# Mutating a nanobody against a Pseudonocardiaceae efflux pump

The surface this nanobody covers is mostly helical, with arginines along one stretch, acidic and small polar residues along another, and a loop in between. It belongs to a multidrug resistance efflux pump from Pseudonocardiaceae, and the sequence here may be just one domain of that protein.

Target: MSSLTELVAALRDTEAKLDEARQQLTTGRRALSETQAALTRLDPDHPETVVPPELSRADDQLERTLTTLSHVVETLRAFAMRL

Starting nanobody: QVQLQESGGGLVMTGGSLRLSCAVSGRGINLYKLAWFRQAPGKEREFVSGMSWNTGFSYSADSVKDRFTISRDKTKNTVYLQMNSLKPEDTAVYYCAAAPNFVALFTLTPEEVDYWGQGTQVTVSS

Structure prediction before any mutation:
């Protein structure tokens, strides 16, 4: 039994939690990037011999997720504004 | 240290096509995304299209996504921008850019770019 005001508050709470998740994923991406840079220094001319391909694939998946979360946050903001 | 050199600009008629190349050299390219920006006279640099060097994940601005395609050839260390259905509004200096992998293409701004090329002029005539 939610009022319109309670719905808007719930939408804003969801948006805030998704922003927090985006920040944590971004922090993880920086750490992953630092690890890849450190590994690359072991063989700068042939980083493919020292950087496991799983790290590159994980970085790609994290970026796809961050892009999706950004779109969802925009959608929630637009919905909340129209209510 | 990454160095970028654009080529392939020129004069083309409305509706025409052009392919830009960005030759990439130096160490550490695997730590970067490559992107194209453009700057029309009197305007600020704007993101056009970019991609992850490692995986090929790409993202293009809404204004060009149906007409421009970014690609890369790892054996030639080159990034390409295929521009189709060109309009006078596409007239600009086009810049190749490299930004750290952790910067998302969706939000990439010129201030986050570590390395720029010199630019290549594209002019689309009526």

None of these binders has been made or assayed, so all structures and outcomes are computed. Numbering is sequential along each chain and follows no antibody scheme. Each variant is built on and compared with the reference, meaning the best design so far, which is initially the starting nanobody.

## T to R at position 55, L to A at position 105

Within the binder, these two changes are predicted to decrease affinity sharply. In the reference, CDR2's T55 rests against target S56 and D60 and hydrogen-bonds to D60, while the backbone of CDR3's L105 bonds to target E63. The variant has no reliable pose, and the blame could lie with either mutation.

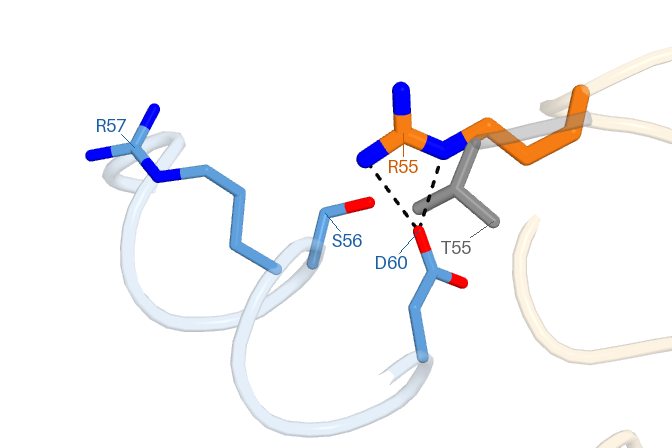
T to R at position 55 beside target S56, R57 and D60, with the old side chain gray, the new one orange and target residues blue. These views use one predicted model apiece and draw its polar contacts as dashes; the text goes by what most predictions agree on, which may be fewer bonds.

## N to M at position 30

This mutation is likely a setback. N30, in CDR1, hydrogen-bonds to target T40 and leans on P47. Methionine is longer and lacks the amide, which may be why the model cannot place this variant with confidence.

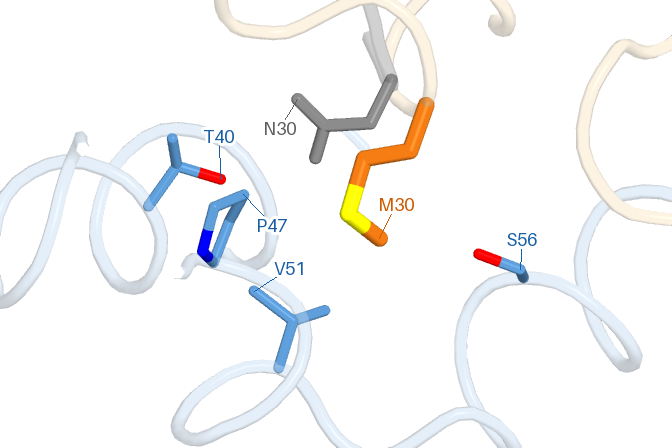
N to M at position 30, with target T40, P47, V51 and S56.

## L to I at position 31

Per the model, this swap probably lowers affinity. CDR1's L31 sits against target Q36 and A37, but the isoleucine variant's placement is uncertain. The two residues are equal in size and both hydrophobic, so branching next to the backbone may be the problem.

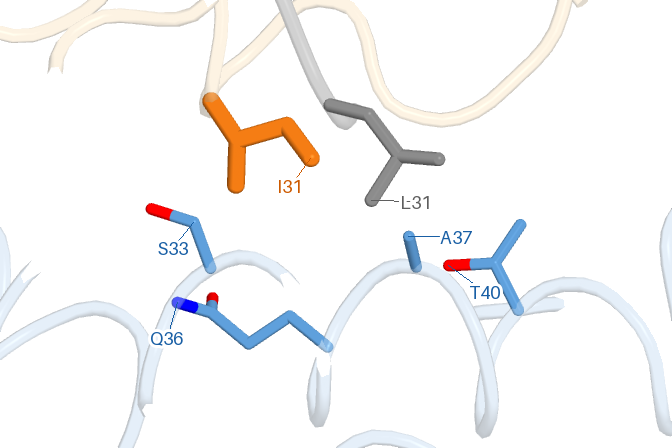
L to I at position 31, with target S33, Q36, A37 and T40.

## N to F at position 30, F to D at position 57

Together, these changes greatly decrease predicted affinity, and no dependable pose emerges. Position 30 again gives up the amide that bonds to target T40. In CDR2, F57 lies across target D60, E63 and R64, so aspartate would trade that packing for a negative charge near acidic residues. Either could hurt.

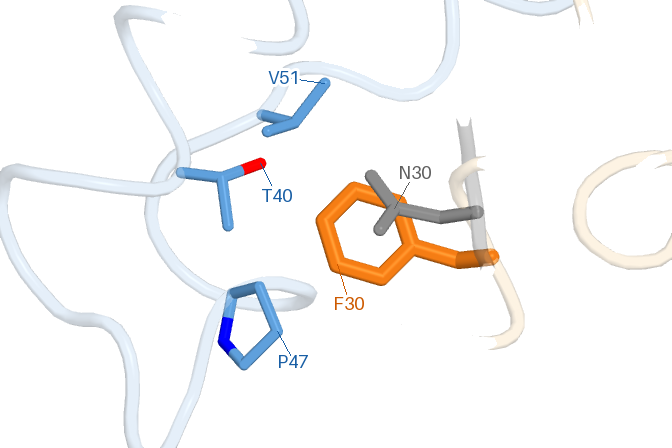
N to F at position 30, with target T40, P47 and V51.

## K to L at position 33

This mutation is likely a major setback. CDR1's K33 forms a salt bridge with target E63 while sitting near the similarly charged R29. Leucine removes both attraction and repulsion, and the binding geometry becomes uncertain. The salt bridge seems worth more than the nearby arginine costs.

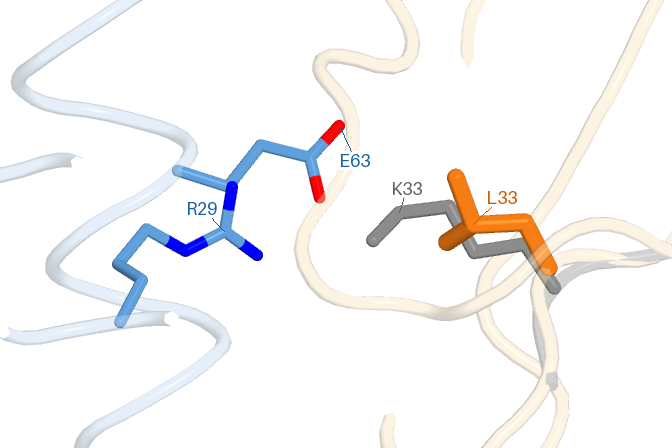
K to L at position 33 near target R29 and E63, with the variant laid onto the earlier design's pose.

## F to N at position 106

Per the model, this mutation probably leaves affinity about where it was. CDR3's F106 touches target T67 and S70, whereas asparagine contacts T67 and hydrogen-bonds to it. A polar contact apparently makes up for the lost ring. The starting nanobody remains the reference.

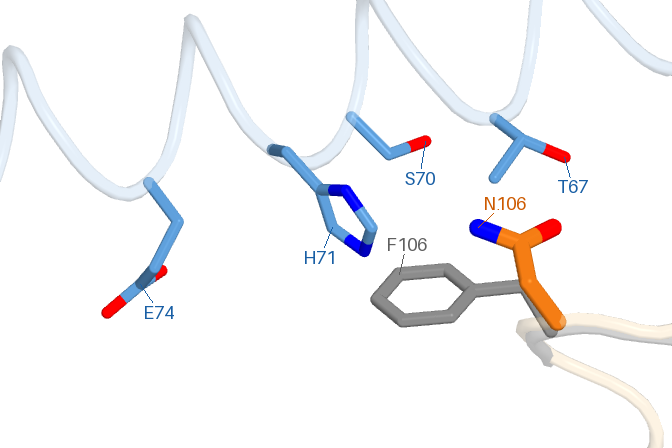
F to N at position 106, with target T67, S70, H71 and E74.

## R to Q at position 27, L to Q at position 105

Within the binder, this pair decreases predicted affinity. CDR1's R27 reaches the target loop, lying against P44 and forming a salt bridge with D45, which neutral glutamine cannot do. But position 105, whose backbone bonds to target E63, changes too, and without a trustworthy pose the cause stays open.

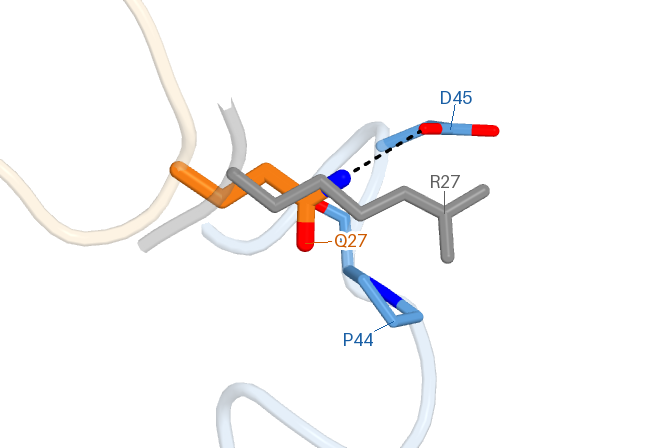
R to Q at position 27, with target P44 and D45.

## L to G at position 31, N to I at position 54

This combination is likely a step backward. Glycine removes the side chain that meets target Q36 and A37, and isoleucine cannot reproduce the hydrogen bond from CDR2's N54 to target S56. The model settles on no clear arrangement, and the two effects cannot be separated.

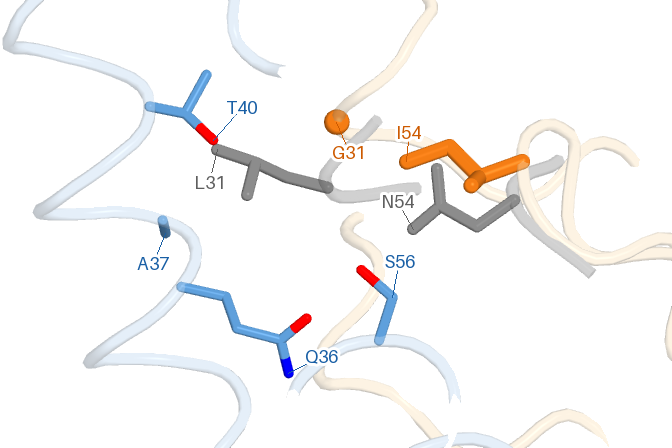
L to G at position 31 and N to I at position 54, with target Q36, A37, T40 and S56.

## L to F at position 105

Per the model, this mutation probably boosts affinity. The backbone hydrogen bond to target E63 survives, and the new ring also packs against that glutamate, plausibly using its nonpolar stem. Neighbors shift as well: binder Y59 gains contact with target T67, F106 loses it, and F57 comes away from target D60. This variant becomes the reference.

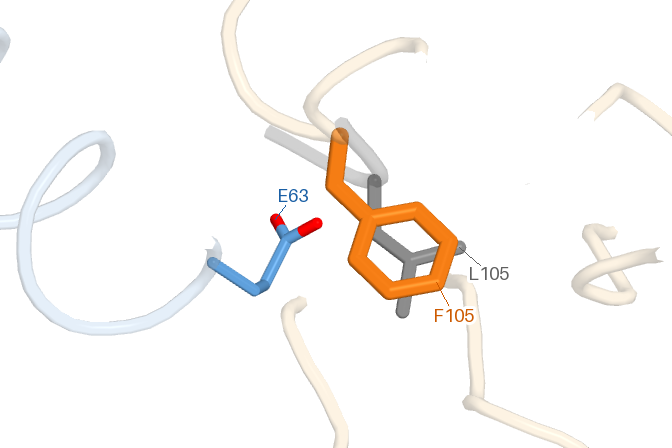
L to F at position 105, with target E63.

## L to W at position 31

Within the binder, this change is expected to decrease affinity substantially. Leucine's contacts with target Q36 and A37 give way to an unresolved pose. Tryptophan may simply be too big, although the isoleucine result suggests that shape matters here too.

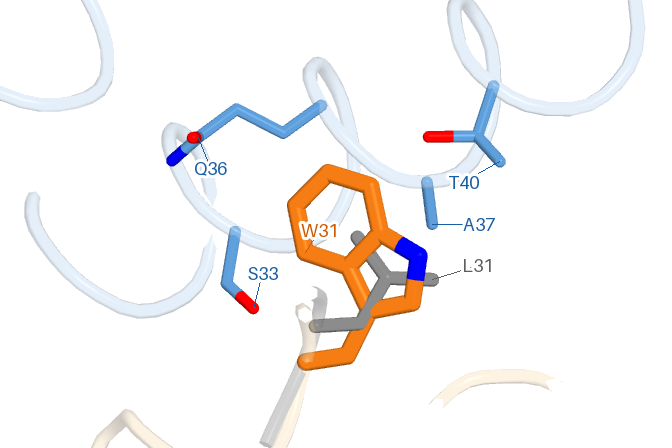
L to W at position 31, with target S33, Q36, A37 and T40.

## A to Y at position 104

This mutation is likely a large setback. CDR3's A104 only grazes target R29, E63 and L66, while tyrosine packs against E63 and L66. Those added contacts do not explain the result. One guess is that the ring crowds E63, which binder K33 and F105 also use.

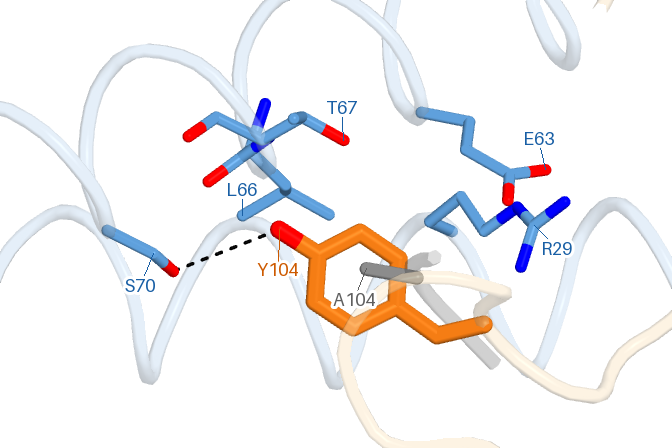
A to Y at position 104, with target R29, E63, L66, T67 and S70.

## F to Y at position 102

Per the model, this swap probably makes little difference to affinity. Both rings lie along target R29, R30 and S33, a natural place for an aromatic because arginine offers a long stem and a flat charged end. The hydroxyl adds a hydrogen bond to R30, perhaps offset by the cost of shedding water. The reference keeps F102.

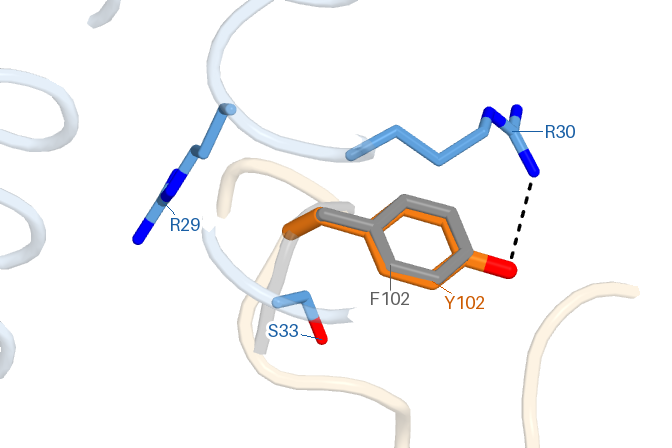
F to Y at position 102, with target R29, R30 and S33.

## F to Y at position 102, F to T at position 106

Within the binder, these changes increase predicted affinity. Y102 again keeps the ring's contacts and bonds to target R30. In the current reference, F106 lies against target S70, H71 and E74; threonine instead nestles against T67 and S70 and hydrogen-bonds to S70, a sensible match for these small hydroxyl-bearing residues.

Since Y102 alone changes little, the gain probably comes from T106, though it may depend on the pairing. Both mutations join F105 in the new reference.

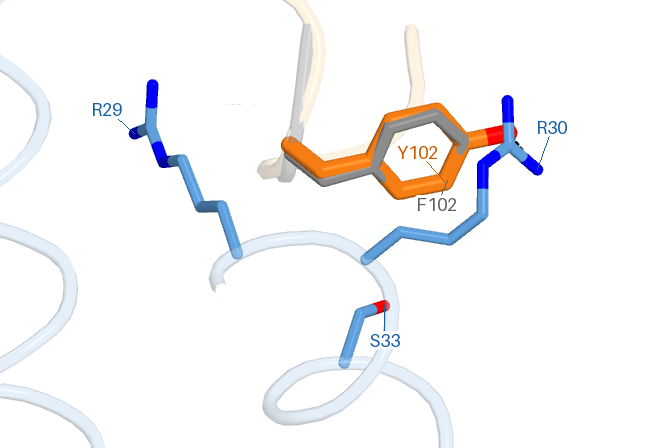
F to Y at position 102 in the double mutant, with target R29, R30 and S33.

## F to L at position 57

This mutation is likely an improvement. F57 now touches target E63 and R64, and leucine keeps both while recovering contact with D60. The smaller, more flexible side chain may fit better among the stems of these charged residues. L57 is carried into the reference.

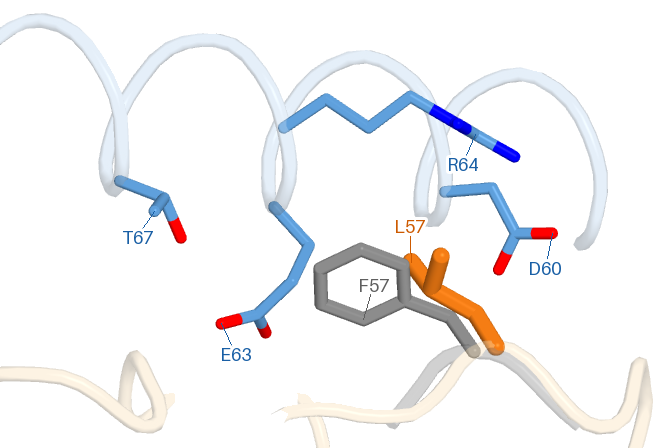
F to L at position 57, with target D60, E63, R64 and T67.

## T to D at position 55

Per the model, this mutation probably lowers affinity. Threonine touches target S56 and D60 and hydrogen-bonds to D60. Aspartate bonds to S56 instead and presses its negative charge against D60. Binder N54 picks up some packing on S56, but the lost bond and the repulsion seem to outweigh it, so T55 stays.

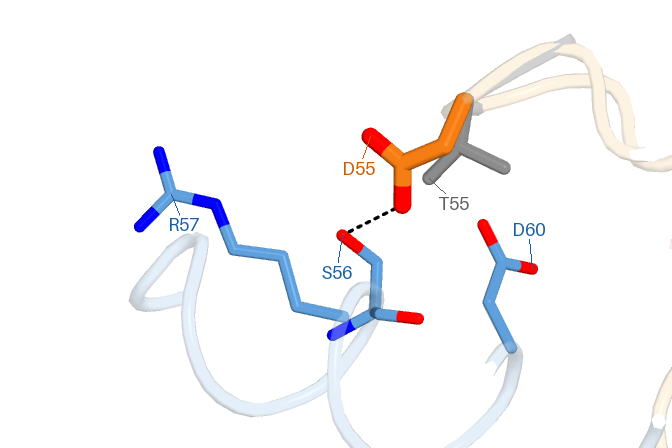
T to D at position 55, with target S56, R57 and D60.

## Y to Q at position 102, A to Y at position 104

Within the binder, this pair is predicted to decrease affinity steeply, and the complex cannot be modelled convincingly. Glutamine removes the ring lying along target R29, R30 and S33, while tyrosine replaces an alanine that now rests on target L66. Y104 already fares badly by itself in an earlier reference, so this says little about Q102.

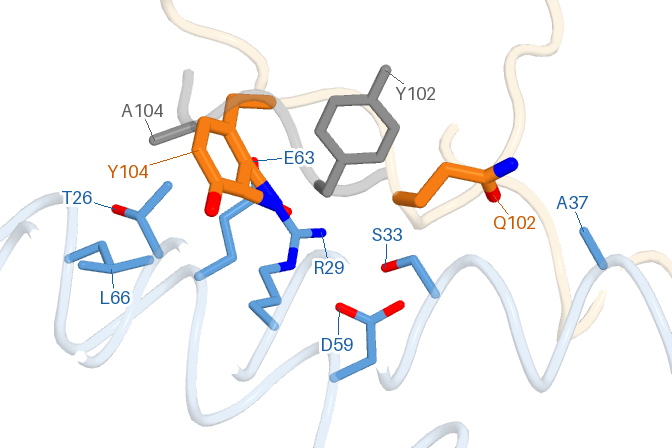
A to Y at position 104 and Y to Q at position 102, with target residues including R29, S33, E63 and L66.

## The resulting nanobody

The best design overall carries F to L at position 57, F to Y at position 102, L to F at position 105 and F to T at position 106. It is predicted to bind far better than the start, although its modelled interface is only moderately confident.

Final nanobody: QVQLQESGGGLVMTGGSLRLSCAVSGRGINLYKLAWFRQAPGKEREFVSGMSWNTGLSYSADSVKDRFTISRDKTKNTVYLQMNSLKPEDTAVYYCAAAPNYVAFTTLTPEEVDYWGQGTQVTVSS

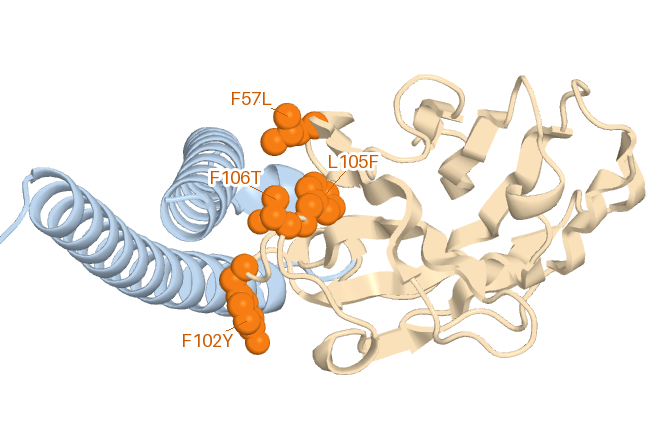
The final complex, with the target pale blue, the binder pale orange and the side chains that differ from the start as orange spheres.

## What this target wants from a binder

The predictions favor building around target E63, with binder K33 supplying a salt bridge, F105 a ring and a backbone hydrogen bond, and L57 a medium-sized hydrophobe that also spans target D60 and R64. Nearby, they favor a small residue at binder position 104, against target L66, and threonine at 106, facing target T67 and S70. Binder position 55 suits a neutral hydrogen-bond donor for target D60.

Along target R29, R30 and S33, either F or Y serves at binder position 102. The tyrosine's bond to R30 is absent from the final model, so it looks dispensable. In CDR1, the predictions favor keeping N30 for target T40 and L31 for target Q36 and A37. Binder R27, N54 and N101 also make polar contacts, with target D45, S56 and R29 respectively, but none is mutated on its own.

The model argues against removing the charge at binder position 33, swapping N30 for a hydrophobe, reshaping or enlarging L31, putting an acid at 55, or placing a bulky ring at 104. Its gains come from refining the fit along the target helix from D60 to S70, where more contact helps only if the side chain suits the space.